Scientist: The target is a protein from Agaricales fungi, possibly just one domain of it, in the Ser-Thr-rich glycosyl-phosphatidyl-inositol-anchored membrane family. The site combines strands, loops and a helical stretch near the N-terminus.

The target sequence is: MKFFATLLASSFTVATVAAQFGSALVINTPARLVEGQSALLTWSGGVAPYELSVQAGNAPGKTLEDLGKQDGTSFTWQVDIAAGTSVEFEVVDSAGSVAQSAAVTIQ

The starting nanobody, numbered sequentially rather than by an antibody scheme, is: QVQLVESGGGSVQPGGSLRLSCVVSGYLSSLARVGWFRQVPGKGLEWVSGIRVESGKTYYADSVKGRFTISQDNAKNTVYLQMNSLKPEDTAMYYCAAHSLSGRFGGPPDYWGKGTQVTVSS

This is the structural model for those sequences.
């Protein structure tokens, strides 16, 4: 009993964790951002729904804009942050995975 | 090899509080993210909260937002989960989990603790 219970717990942990996650969560870095224009933000993988945000590229962890809950894998963002600002995009899925883009300076 | 050791679980009445600790062998700064998951017997694993180690940015599932607070103490290589206003539905085995510095793409945590039990009942 004790030995079997330990083995089951170990197998359960590894197998269950793998089953709870989708494919790798990846958010694409936009090639260009221009103040006053729209930009298409896209990501793939993970487990919907997602939370999307704009972070400061020069101050990691500082949220500049919360883009909210996303049921899909794309969002058209109206670039309303001033030119010269460095930004990066972050998406969090329902399984707690976090993905970030590279930083991009708004033109 | 990174090891994660949880502590602070126990029994509490509804409305009570508990603080979970997750002690990291080696340095916390060797990890990209640390988080908490929970499991009720017979149900799937549920993500609870996470913290991005380098920035301290925190993340919460909707079910715990406003009641739970994740934090870190780099000097002690420890991540905490302060759980306030506990409800019977918070009863679960709580696991600490972490991603290595390759966590840019997300996915399952690389390291898992053995868990600490939290029981909320009158």

Colleague: All structures and binding effects here are predicted, not measured.

Scientist: How does predicted affinity change with Arg104Lys + Gly106Val in the binder's CDR3?

Colleague: It falls sharply. Arg104 only grazes target Val98, and Gly106 grazes target Leu25, Ser97 and Val98. The variant has no reliable placement. Branched valine may crowd the loop, but the substitutions cannot be separated.

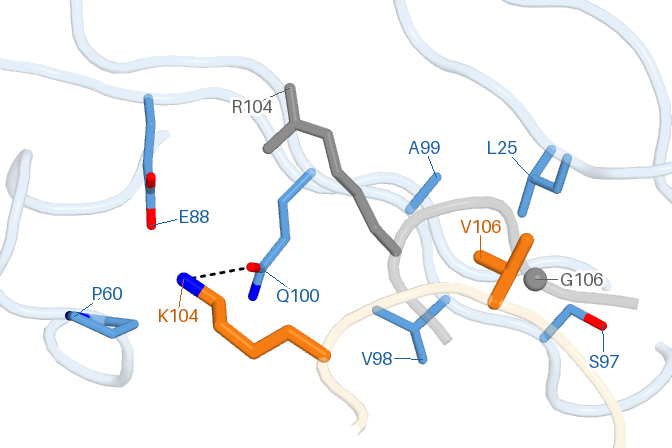
Gly106Val and Arg104Lys near target Leu25, Val98 and Gln100, with old side chains gray, new ones orange and target residues blue. Dashes in these pictures mark polar contacts in a single prediction; the text goes by what most predictions agree on, which may be fewer bonds.

Scientist: Would Glu54Gly + Lys57Arg in CDR2, plus Gly103Ser in CDR3, improve the binder?

Colleague: Probably, yes, and this variant becomes the running best. Arg57 keeps lysine's contact with target Gly61 and salt bridge to target Glu90, adding packing against target Gln55 and Glu90 and a hydrogen bond to target Thr63. Its broader charged group may help, though it is not tested alone. Positions 54 and 103 make no lasting contact. Binder Gly106 gains a backbone hydrogen bond with target Val98.

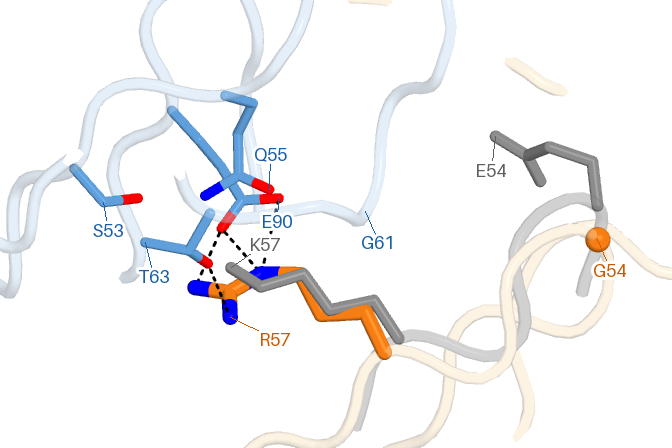
Lys57Arg and Glu54Gly, with target Gln55, Gly61, Thr63 and Glu90.

Scientist: Is Tyr59Arg + Phe105Trp predicted to be beneficial, detrimental or neutral?

Colleague: Strongly detrimental. CDR2's Tyr59 hydrogen-bonds to target Glu90 and rests against target Val92 and Val98, while CDR3's Phe105 meets target Val26. The variant finds no dependable pose. Arginine may be a poor partner for the valines, or tryptophan too bulky.

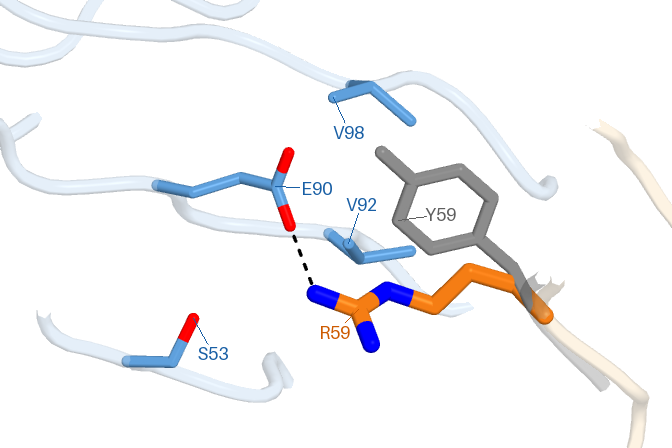
Tyr59Arg beside target Glu90, Val92 and Val98.

Scientist: Does Arg33Ile + Ser103Gly + Gly107Asp favour binding or disfavour it?

Colleague: The prediction heavily disfavours it. CDR1's Arg33 lies against target Val98, Ser103 has no steady partner, and CDR3's Gly107 brushes target Phe21 and Ser97. The variant's placement is uncertain. Aspartate beside an aromatic ring could be costly, as could losing arginine's reach.

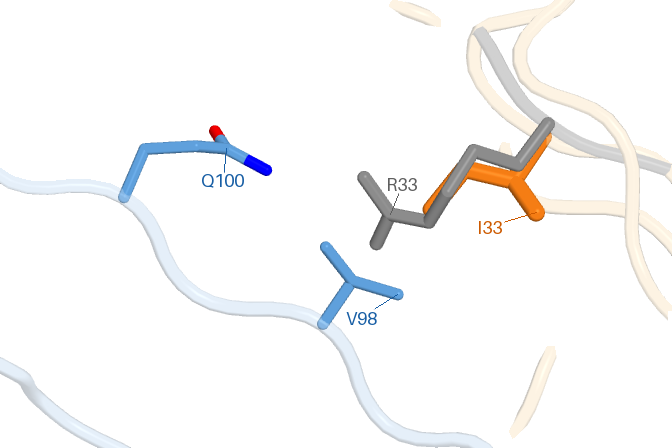
Arg33Ile, overlaid on the earlier pose, with target Val98 and Gln100.

Scientist: What happens to predicted affinity with Leu31Phe + Gly106Arg?

Colleague: It falls. CDR1's position 31 stays out of contact. Gly106 makes backbone hydrogen bonds with target Leu25 and Val98, whereas arginine merely skims them. The pose shifts, and binder Arg33 and Phe105 lose their packing. There may be little room for a side chain at 106.

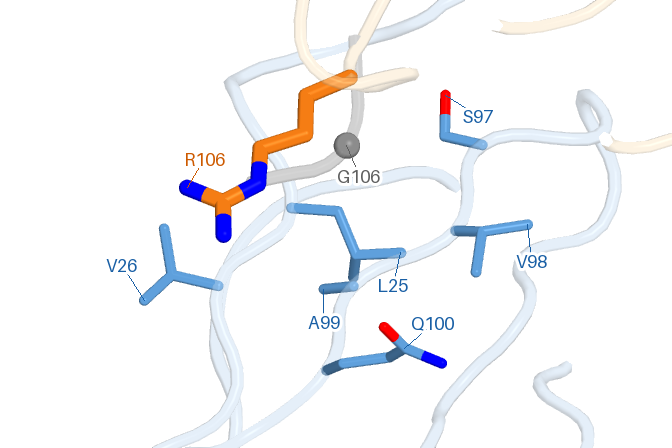
Gly106Arg near target Leu25, Val26, Ser97 and Val98.

Scientist: Would Tyr59Trp + Pro108Glu make a better binder?

Colleague: Probably not; it looks much worse, and no convincing pose emerges. Tryptophan lacks the hydroxyl that Tyr59 offers target Glu90, and glutamate puts a charge where CDR3's Pro108 nestles against target Phe21. Either could be responsible.

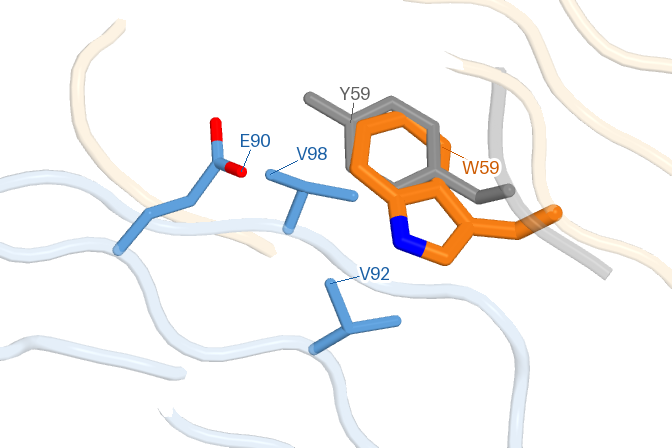
Tyr59Trp with target Glu90, Val92 and Val98.

Scientist: Which label does the prediction give Tyr59Asp + Ser103Thr?

Colleague: Detrimental, by a wide margin. Asp59 still touches target Val92 but loses target Val98, and places a negative charge near target Glu90 instead of a hydrogen bond. Repulsion is a plausible cause. Position 103 remains without a partner.

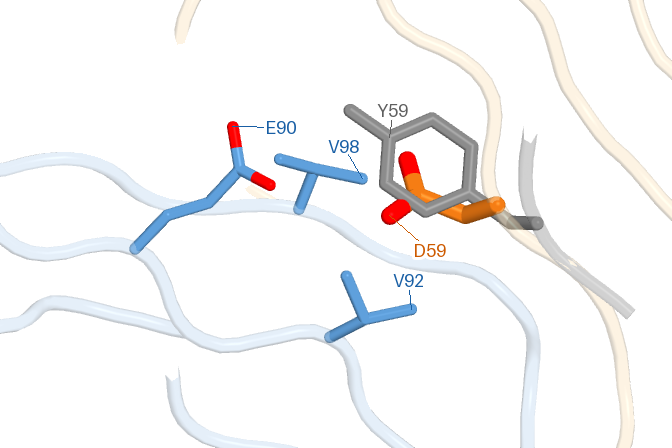
Tyr59Asp with target Glu90, Val92 and Val98.

Scientist: Is binding favoured by Arg57Thr + Tyr59Glu?

Colleague: It is predicted to be strongly disfavoured, with no trustworthy pose. Both original side chains engage target Glu90. Threonine cannot form the salt bridge, and glutamate would presumably repel that carboxylate.

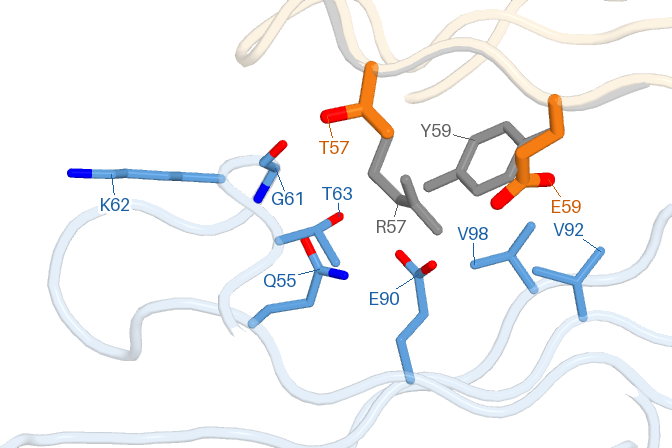
Arg57Thr and Tyr59Glu, overlaid on the earlier pose, with target Thr63, Glu90, Val92 and Val98.

Scientist: Describe predicted affinity after Arg57Leu + Arg104Leu + Gly106Trp.

Colleague: It drops steeply, and the binder has no settled position. Leucine removes the charge facing target Glu90. Arg104 makes a backbone hydrogen bond with target Gln100, as Gly106 does with target Leu25 and Val98, and a large tryptophan might obstruct that close approach.

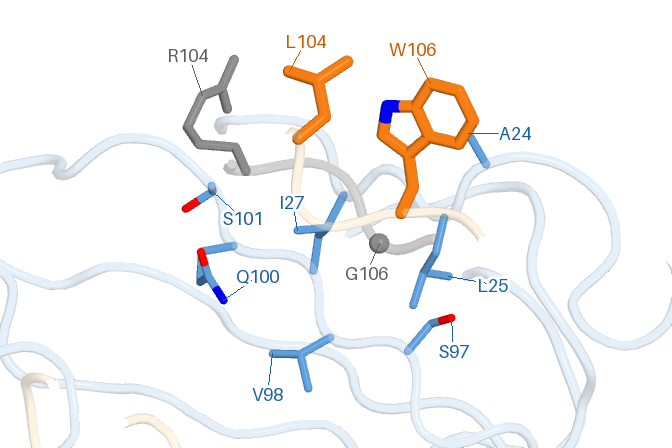
Gly106Trp and Arg104Leu, overlaid on the earlier pose, with target Leu25, Val98 and Gln100.

Scientist: Would Tyr59Phe + Phe105Tyr + Asp110His help?

Colleague: Probably not; it looks far worse. Phe59 preserves the packing but loses the hydrogen bond to target Glu90. Tyr105 only grazes target Val26, and CDR3's position 110 has no steady contact either way. The hydroxyl may be useful at 59 and unwelcome at 105, though neither is isolated.

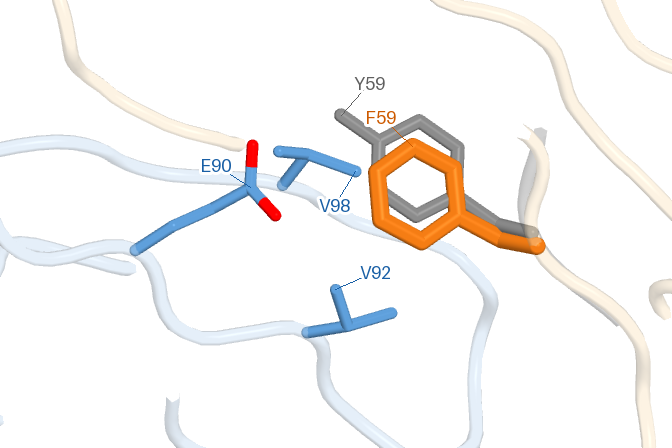
Tyr59Phe with target Glu90, Val92 and Val98.

Scientist: How would you label the predicted effect of Arg104Phe + Gly107Phe?

Colleague: Detrimental. Phe107 gains contact with target Ala24, but position 104 loses its backbone bond to target Gln100. Binder Gly106 also loses its bond to target Val98, and Phe105 leaves target Val26. The new rings seem to disturb CDR3's fit.

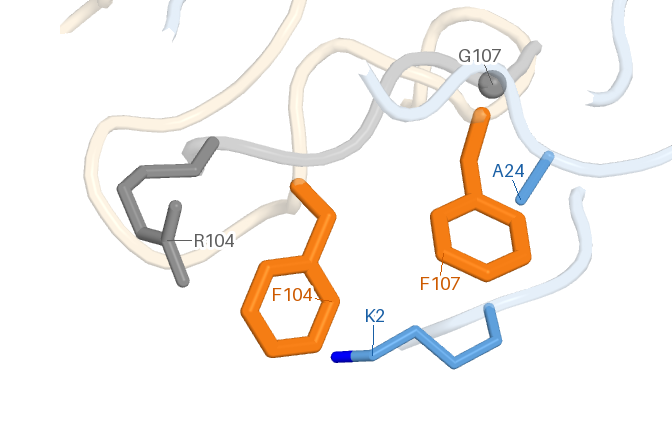
Arg104Phe and Gly107Phe, with the old binder overlaid on the new pose, and target Lys2 and Ala24.

Scientist: Does Gly56Asp in CDR2, plus Ser100Thr in CDR3, favour binding?

Colleague: It favours it in the prediction, so both substitutions enter the running best. Neither position holds a target contact before or after. Binder Arg52 gains packing against target Pro60 but loses its salt bridge to target Glu90, and Arg57 lets go of target Gln55 and Thr63. These contacts do not explain the gain.

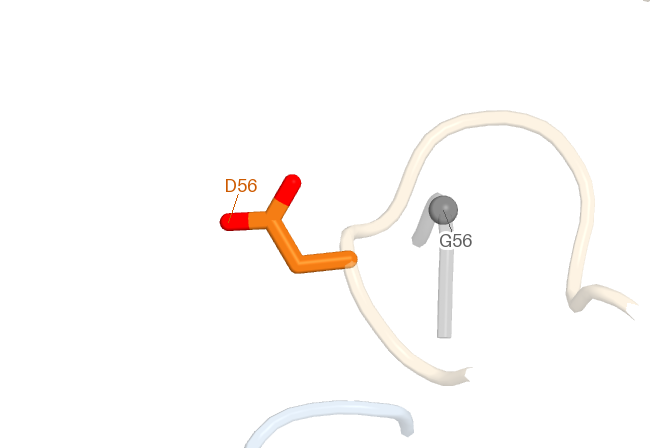
Gly56Asp, with no target residue close enough to be drawn.

Scientist: Where does predicted affinity go with Leu101Arg + Phe105Ile, both in CDR3?

Colleague: It rises, making this the running best. Position 101 stays out of contact, and Ile105 meets target Val26 as phenylalanine does. Binder Arg104 now bonds to target Gln100's backbone and leans on target Ala102, while Arg52 loses a hydrogen bond to that glutamine. A compact hydrophobic side chain may seat the loop better, but the credit cannot be divided.

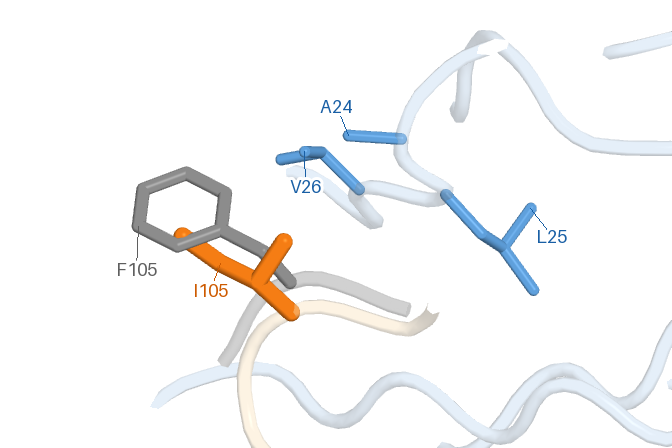
Phe105Ile beside target Ala24, Leu25 and Val26.

Scientist: Would Arg33Glu + Arg57Ala + Gly107Ile improve it?

Colleague: Probably not; it looks much worse and yields no reliable pose. The substitutions reverse a charge beside target Val98, remove the salt bridge to target Glu90, and add bulk near target Ser97. Any could contribute.

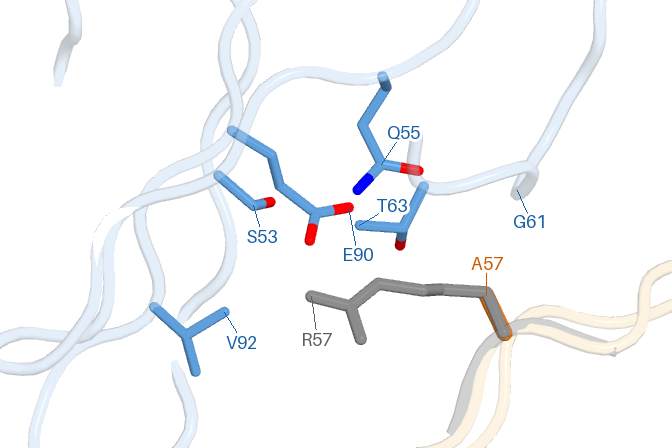
Arg57Ala, overlaid on the earlier pose, with target Gly61, Thr63 and Glu90.

Scientist: Beneficial, detrimental or neutral for Arg52Ile + Arg104Gly?

Colleague: Strongly detrimental, as modelled. CDR2's position 52 gives up target Pro60 and only brushes target Glu90 and Gln100. Gly104 keeps the backbone bond to target Gln100 but loses target Ala102. Side-chain reach, or positive charge near this acidic site, may matter.

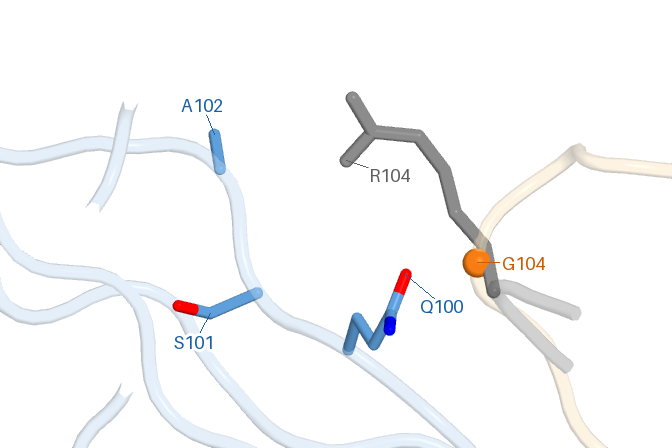
Arg104Gly with target Gln100, Ser101 and Ala102.

Scientist: Is Arg57Lys + Ile105Phe expected to favour binding or disfavour it?

Colleague: To disfavour it greatly. Lys57 keeps target Gly61 and hydrogen-bonds to target Thr63, but the salt bridge to target Glu90 passes to binder Arg52. Phe105 still meets target Val26, while binder Arg104 loses target Ala102 and Trp112 loses target Val17. Lysine forms that bridge in the starting design, so its surroundings probably matter too.

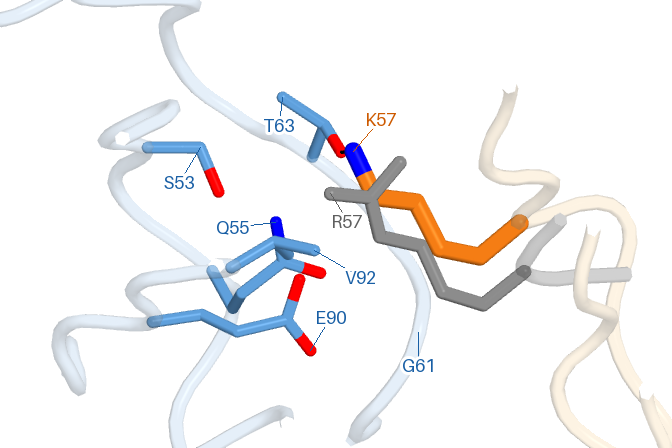
Arg57Lys with target Gly61, Thr63 and Glu90.

Scientist: Which design is best overall?

Colleague: The one carrying Glu54Gly + Gly56Asp + Lys57Arg + Ser100Thr + Leu101Arg + Gly103Ser + Phe105Ile. It is predicted to bind far better than the start, with a confidently modelled interface.

Its sequence is: QVQLVESGGGSVQPGGSLRLSCVVSGYLSSLARVGWFRQVPGKGLEWVSGIRVGSDRTYYADSVKGRFTISQDNAKNTVYLQMNSLKPEDTAMYYCAAHTRSSRIGGPPDYWGKGTQVTVSS

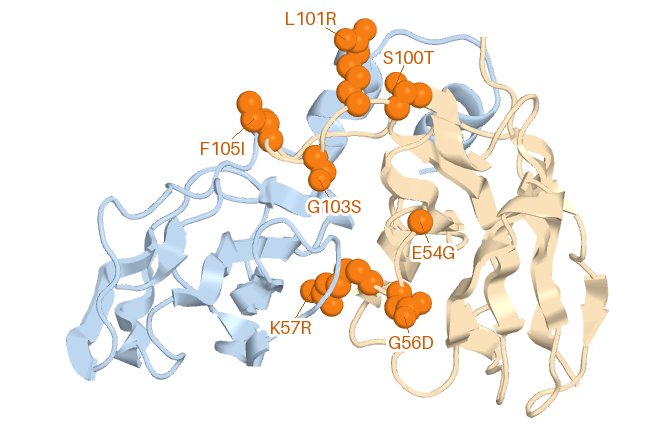
The final complex, with the target pale blue, the binder pale orange and side chains that differ from the start as orange spheres.

Scientist: What does this target want from a binder?

Colleague: The predictions favour a positive charge and a hydrogen-bond donor facing target Glu90: binder Arg57, and Tyr59, whose ring also covers target Val92 and Val98. They favour long arginines at binder positions 33, 52 and 104, compact hydrophobic Ile105 against target Val26, and glycines at 106 and 107, which seem to let CDR3 approach the target's backbone. Binder Pro108, Pro109, Phe37 and Trp112 supply nonpolar surfaces around target Phe21.

They argue against replacing Tyr59, especially with an acid, removing the charge at 57, or adding bulk or charge at 106 to 108. Since every variant combines substitutions, these preferences remain inferences.